Substitutions in an antibody Fv directed at a putative quinol monooxygenase

The target was a putative quinol monooxygenase from Micrococcales.

Target sequence (residues cited without a chain prefix): MYSVWVTLQVIAERETHFREAIAANAAASITDEPGCLSFDVIELDPEKLVFAFYERYASPEAFHEAHRQTPHYCEWRKAVETDVVPGSQVVTTGNLWLQK

Starting Fv (heavy chain HC and light chain LC, each numbered sequentially): VH: QVQLVQSGAEVKKPGASVKVSCKASGYTFTSLVIHWVRQAPGQGLEWMGTIYTSSGNTNYAQKFQGRVSMTRDTSTSTVYMELSSLRYEDTAVYYCARLLVVSSESGDPNDEYLKEYWGQGTLVTVSS VL: QSVLTQPASVSGSPGQSITISCTGTSSDFGKIYYVSWYQQHPGKAPKLMIYEDSKRPSGVSSRFSGSKSGNTASLTISGLQAEDEADYYCFSLLSLYYFVFGGGTKLTVL

All structures and outcomes described here were predicted by computation, and none was measured.

1. The first mutant, HC L32N/LC F99N, replaced a leucine that grazed target E61 and E65 and a phenylalanine that rested on Q69. Applied to the starting template, the pair was predicted to disfavor binding strongly. No reliable complex emerged. Placing amides at two hydrophobic positions may have unsettled the loops themselves.

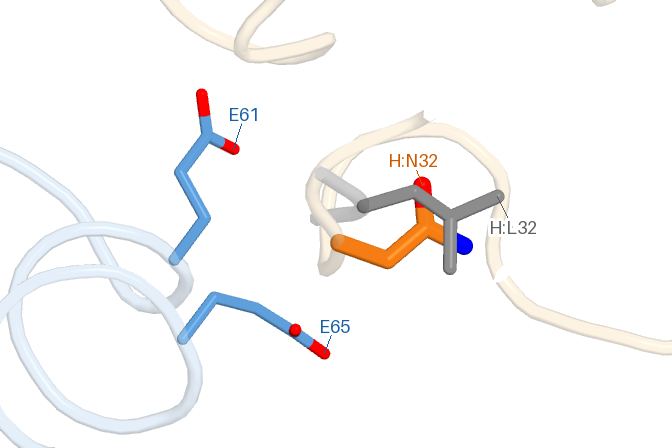
HC L32N is shown near target E61 and E65, with the old side chain gray, the new one orange and target residues blue. Only one of the repeated predictions is pictured each time, with dashes for its possible hydrogen bonds; some don't hold up in repeat predictions, and the text doesn't count them.

2. In HC L32M/HC V33K/LC I32N/LC Y97H, the original HC residues lay by E61 and E65, LC I32 met P71 and E75, and LC Y97 covered A66, Q69 and T70. Following these substitutions, the Fv was predicted to bind much more weakly. Its placement was uncertain, so contacts could not explain the loss.

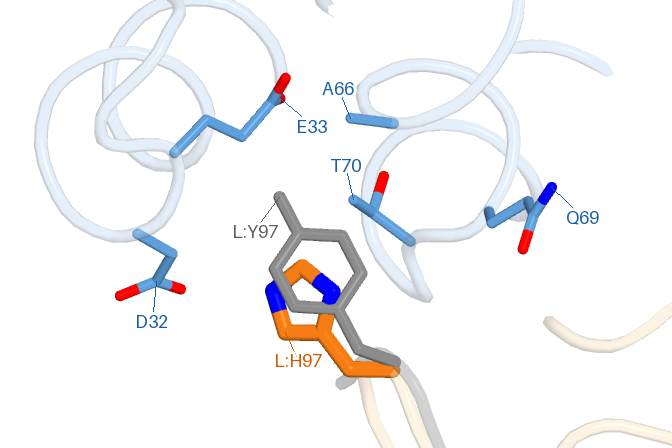
LC Y97H is overlaid on the template pose near target A66, Q69 and T70.

3. HC T53N/LC D53S altered a threonine hydrogen-bonded to E61 and an aspartate paired with K78. Relative to the template, the mutant seemed in the model to disfavor complex formation. Neither new residue held a steady contact, and LC I32 left P71 and E75. Giving up two polar anchors without compensation probably accounted for the decline.

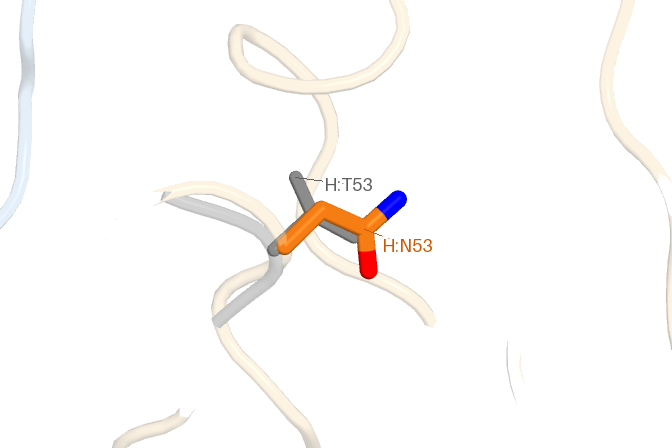
HC T53N is shown with the template overlaid on the mutant pose.

4. HC Y52G/HC S55D/HC S104D/LC I32G removed a tyrosine lying on E61 and A66, serines that skimmed E61 and R68, and an isoleucine against P71 and E75. When they were introduced, predicted binding weakened. HC D104 formed a salt bridge with R68, and HC D55 hydrogen-bonded to S59 but brought its negative charge near E61. The glycines made only glancing contact. Lost packing and charge repulsion plausibly outweighed the new bonds.

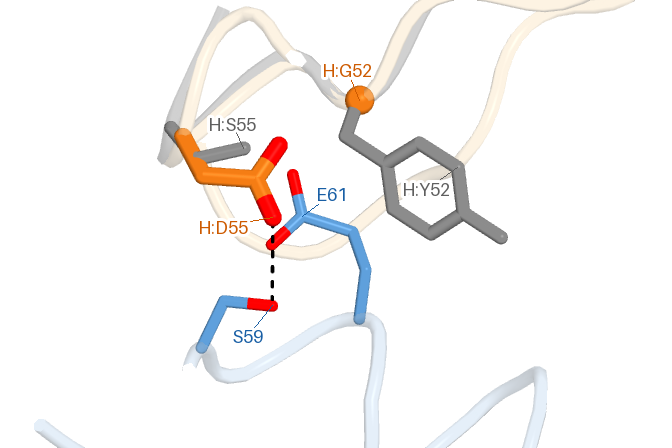
HC S55D/HC Y52G is shown with target S59 and E61.

5. HC V101P/HC E105K changed a valine with no steady partner and a glutamate that paired with R68, hydrogen-bonded to Y73 and touched V91. The mutant was expected to show weaker binding than the template. Both new residues merely brushed the target. Charge reversal beside R68 and R77 was a likely cause, although proline may also have distorted the loop.

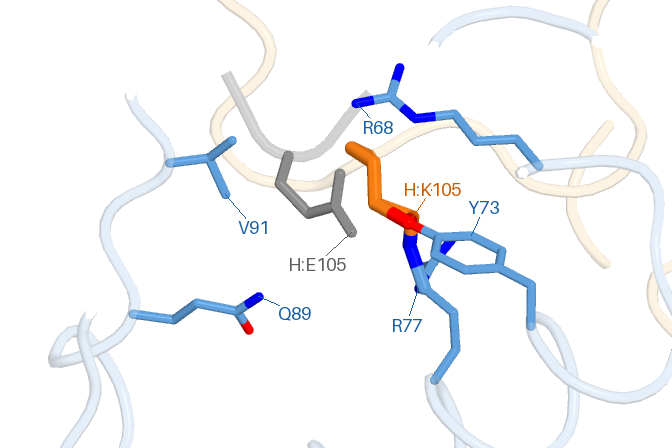
HC E105K is shown among target R68, Y73, R77 and V91.

6. HC Y113T/LC E52Y replaced a tyrosine against H64 and E65 and a glutamate bridged to R77. Applied to the template, the pair was computed to be roughly binding-neutral, and it was not retained. Neither new residue engaged the target steadily, but the Fv adopted a different pose, which may have offset the losses.

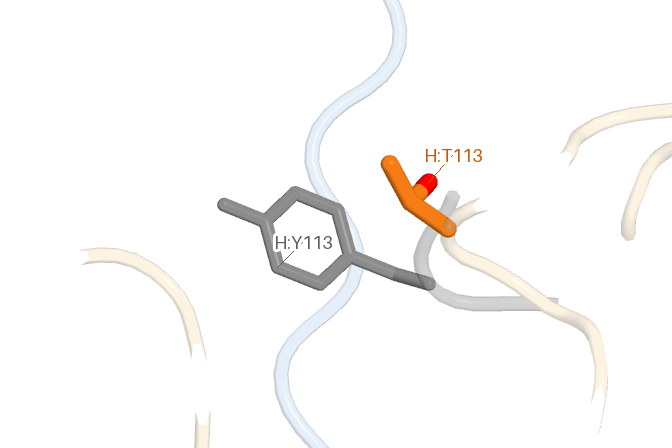
HC Y113T is shown with the template overlaid on the mutant pose.

7. HC V33N/HC S55T exchanged a valine resting on E65 and a serine at the edge of E61. Following these substitutions, the Fv was predicted to bind more strongly, and it became the template. HC N33 kept the E65 packing and added backbone hydrogen bonds with E61 and E65 and a hydrogen bond to Q69, while HC T55 stayed peripheral. LC Y33 gained C74 and E75 as LC I32 lost its contacts. The richer polar network probably helped, though neither substitution was tested alone.

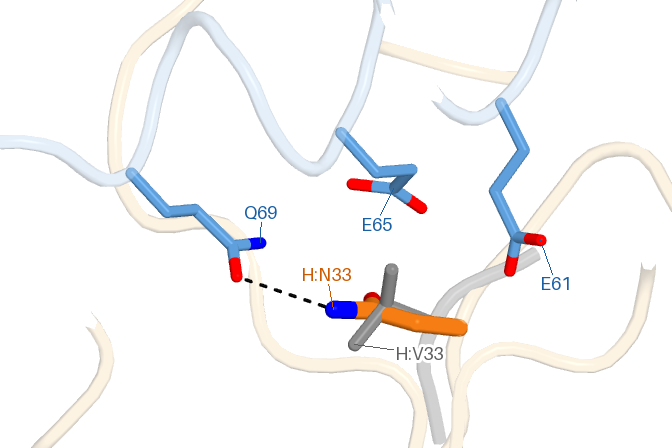
HC V33N is shown with target E61, E65 and Q69.

8. In HC I51M/HC S54E/HC S106K/LC L96E, the outgoing HC S54 had hydrogen-bonded to E61, and LC L96 had lain against D32, T70 and P71. HC I51 had only grazed E61, and HC S106 had skimmed Q89 and V91. Relative to the new template, the set seemed to disfavor modelled complex formation sharply. No dependable pose was found, but carboxylates placed beside E61 and D32 would plausibly be repelled.

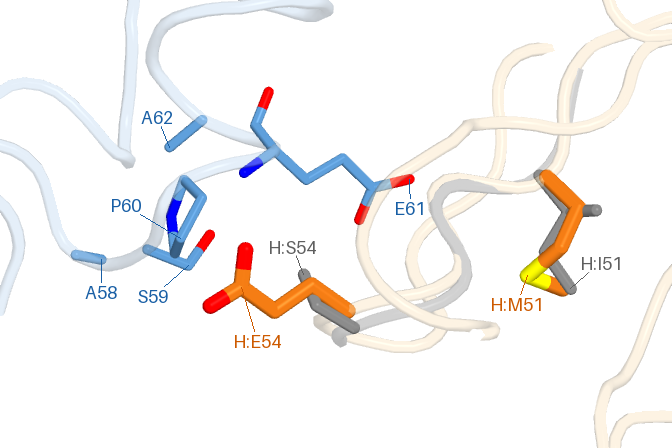
HC S54E/HC I51M is overlaid on the template pose near target S59, P60 and E61.

9. HC L100P/HC S104Y changed a leucine without a steady target contact and a serine just reaching R68. When the pair was introduced, predicted binding was greatly weakened. The complex could not be modelled with confidence. Proline may have bent the third HC loop, or tyrosine may have crowded the surface near R68.

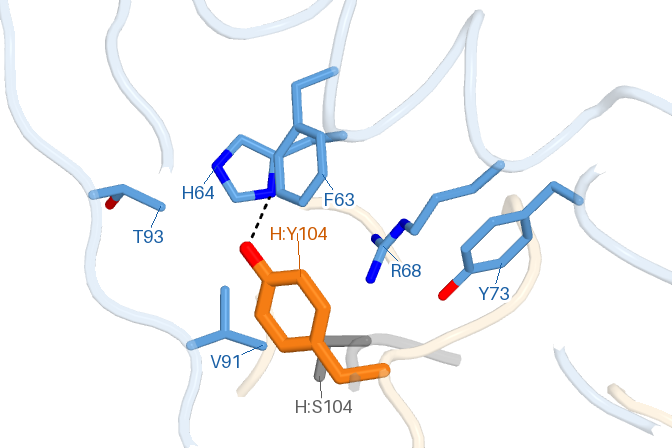
HC S104Y is shown with target H64, R68, Y73 and V91.

10. HC N33I/HC S54Y/HC S103N/HC S106P replaced the asparagine bonded to E61, E65 and Q69, serines bonded to E61 and R77, and a serine close to Q89 and V91. The mutant was expected to show stronger binding than the template and took its place. HC I33 packed against E65 and A66, keeping a backbone bond with E65, and HC Y54 reached P34, G35 and A58. HC P106 lay on R77 and made a backbone hydrogen bond with Q89. HC N103 had no steady partner and HC T53 released E61, but HC S31 gained S59, E61 and A62. Broader nonpolar contact and a stiffer loop may together have repaid the lost bonds.

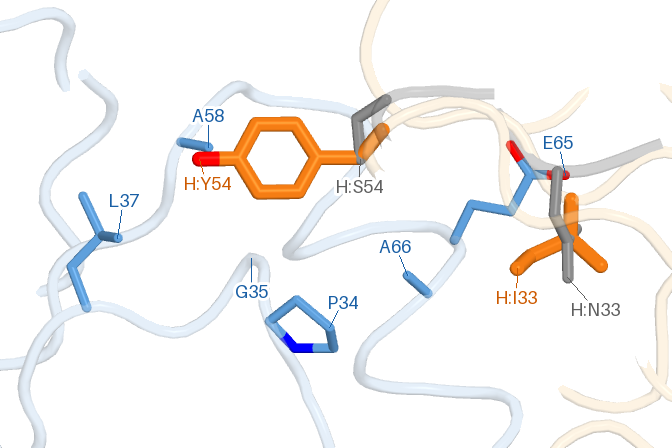
HC S54Y/HC N33I is shown with target P34, G35, A58, E65 and A66.

11. HC V101L/HC G107T altered a valine with a backbone hydrogen bond to Q69 and a glycine paired, backbone to backbone, with V91. Applied to the new template, these substitutions were predicted to disfavor binding strongly. No trustworthy pose resulted. Close approach to the V91 strand may require the small size or flexibility of glycine, although the larger leucine could also have interfered.

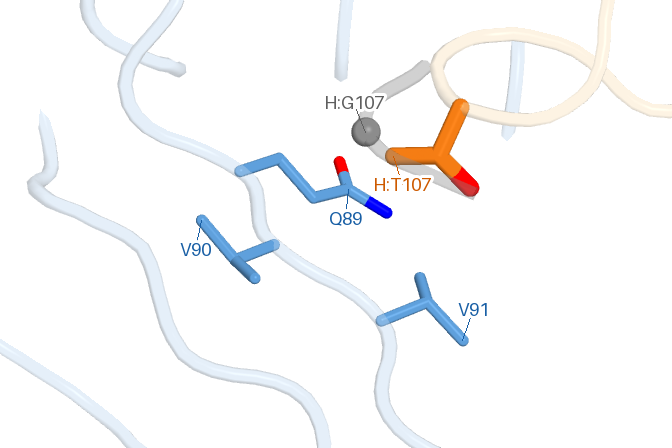
HC G107T is shown beside target Q89, V90 and V91.

12. LC Y34Q/LC Y97L removed two tyrosines, the first against C74 and R77, the second against A66 and T70 and hydrogen-bonded to the A66 backbone. Following the change, the Fv was computed to bind far more weakly. LC Q34 kept only C74, and LC L97 disengaged. Despite new contacts at Q69, the backbone bonds of HC I33 and HC V101 disappeared, suggesting that the tyrosines helped seat both chains.

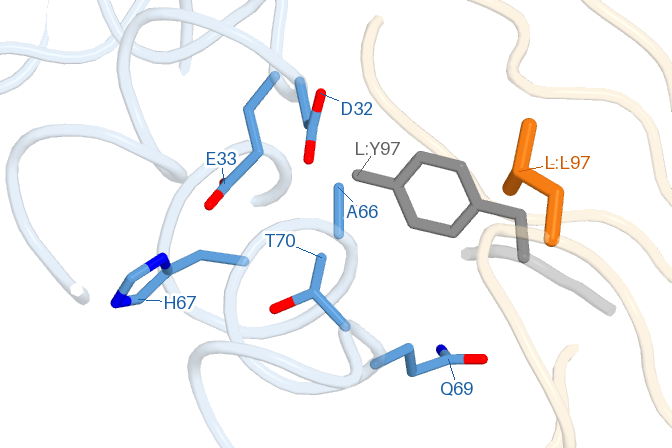
LC Y97L is shown with target A66, H67, Q69 and T70.

13. HC L100K/HC G107E put charges in place of a leucine grazing Q69 and the glycine bonded to V91. When they were introduced into the template, modelled binding was weakened. Neither found a steady partner. The loop gained other contacts with R68 and R77, but HC V101 and HC V102 lost their backbone bonds with Q69. A side chain at HC position 107 again seemed hard to accommodate.

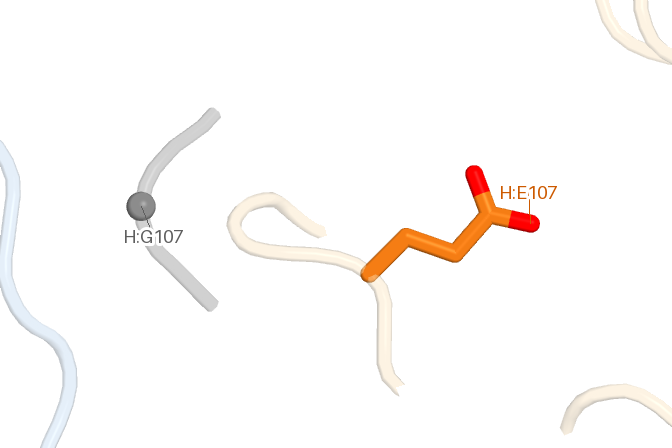
HC G107E is shown with the template overlaid on the mutant pose.

14. HC I33V/HC Y52Q/HC P106S/HC L114N replaced an isoleucine on E65 and A66, a tyrosine on P34 and A66, a proline engaging R77 and Q89, and a leucine on E65. Relative to the template, the mutant was predicted to disfavor complex formation. The pose shifted: HC V33 held only E65, HC Q52 moved to E61, the other two lost contact, and HC S31 left its partners. Reduced nonpolar packing was the probable cost.

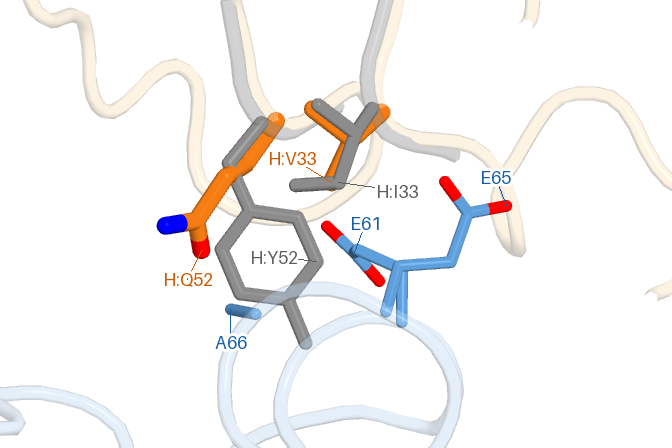
HC I33V/HC Y52Q is shown with target E61, E65 and A66.

15. In HC D108T/HC N110H/LC Y97F/LC F99T, the aspartate had paired with R68 and touched V91, the asparagine had met H64, the tyrosine had held A66 and T70, and the phenylalanine had brushed Q69. The mutant was expected to show much weaker binding than the template. LC F97 still packed but lacked the hydroxyl to bond with A66. HC T108 only skimmed V91, and the other two made no steady contact. Packing apparently could not replace the lost salt bridge and hydrogen bonds.

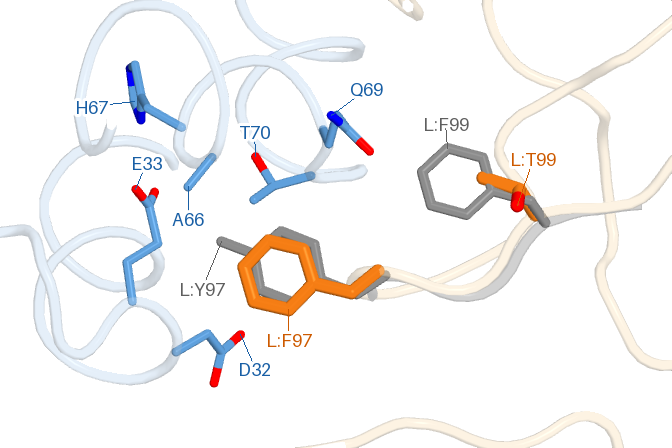
LC Y97F/LC F99T is shown with target A66, Q69 and T70.

16. HC S104H/HC D108T/HC L114W/LC Y97N changed a serine with a backbone bond to R77, the aspartate bridged to R68, the leucine on E65 and the tyrosine on A66 and T70. Applied to the template, the set was computed to disfavor binding severely. Without a credible pose the cause remained open, though added bulk and the removal of two polar anchors were both candidates.

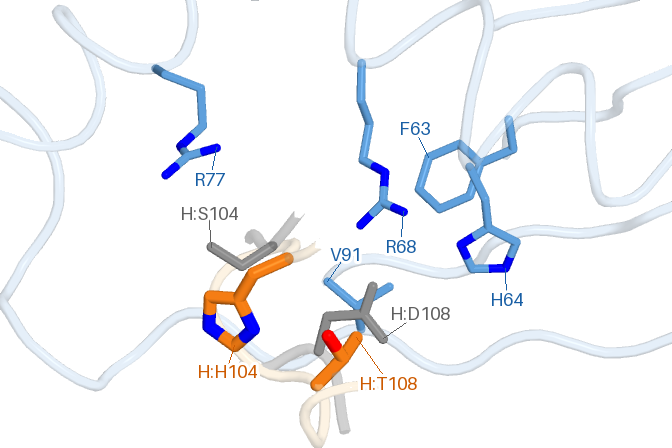
HC S104H/HC D108T is shown with target R68, R77 and V91.

17. HC E105V/HC D108Q/LC Y34D/LC Y97F replaced both carboxylates paired with R68, the tyrosine on C74 and R77, and the tyrosine bonded to A66. Following these substitutions, the Fv was predicted to bind much more weakly. HC V105 kept only V91, HC Q108 grazed H64 and V91, and LC F97 kept only T70. LC D34 gained a salt bridge with R77, apparently too little to compensate for the losses at R68 and A66.

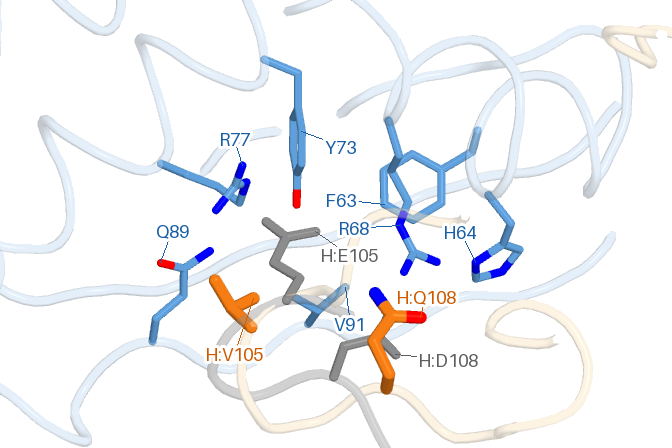
HC E105V/HC D108Q is shown with target R68, Y73, Q89 and V91.

18. HC Y54K/HC P109R exchanged the tyrosine covering P34, G35 and A58 and a proline at the fringe of V91. Relative to the template, the pair seemed in the model to disfavor complex formation strongly. No convincing pose was obtained. Lysine probably suited the nonpolar patch poorly, and arginine may have disturbed a loop that faced basic target residues.

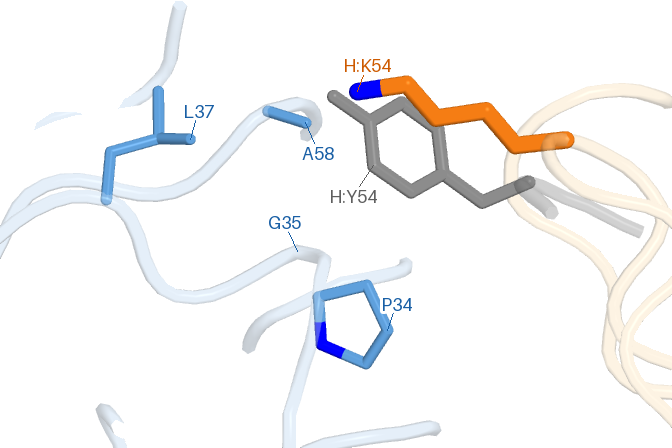
HC Y54K is overlaid on the template pose near target P34, G35, L37 and A58.

The best design was mutant 10, which differed from the start by HC V33I/HC S54Y/HC S55T/HC S103N/HC S106P and was predicted to bind far better, with a confidently modelled interface.

Final sequence: VH: QVQLVQSGAEVKKPGASVKVSCKASGYTFTSLIIHWVRQAPGQGLEWMGTIYTYTGNTNYAQKFQGRVSMTRDTSTSTVYMELSSLRYEDTAVYYCARLLVVNSEPGDPNDEYLKEYWGQGTLVTVSS VL: QSVLTQPASVSGSPGQSITISCTGTSSDFGKIYYVSWYQQHPGKAPKLMIYEDSKRPSGVSSRFSGSKSGNTASLTISGLQAEDEADYYCFSLLSLYYFVFGGGTKLTVL

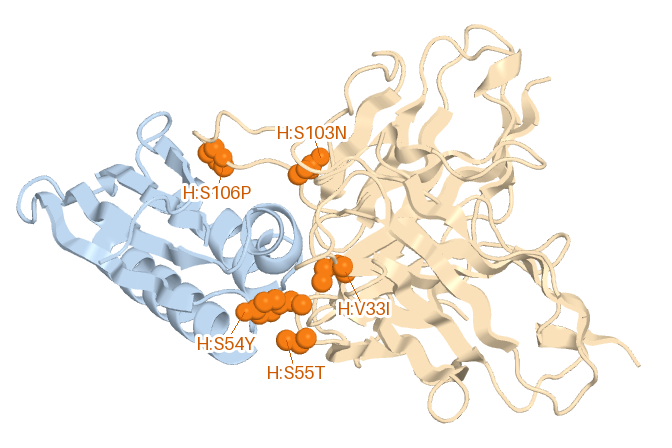
The final complex is shown with the target pale blue, the Fv pale orange and side chains that differ from the start as orange spheres.

The predictions favored a binder that gripped the largely helical stretch from E61 to R77 and reached the surfaces beside it. They favored isoleucine at HC 33 against E65 and A66, and tyrosines at HC 52 and HC 54 around P34. In the third HC loop, they favored carboxylates at HC 105 and HC 108 facing R68, proline at HC 106, and glycine at HC 107 against the V91 backbone, with HC V101 and HC V102 bonded to Q69. Tyrosine was preferred at LC 34, over C74 and R77, and at LC 97, where it offered A66 both a ring and a hydroxyl.

Because substitutions always came in groups, each preference remained an inference. The predictions disfavored mutants that placed charge at HC 54, bulk at HC 104 or a side chain at HC 107, and those that removed the acidic partners of R68 or replaced LC Y97.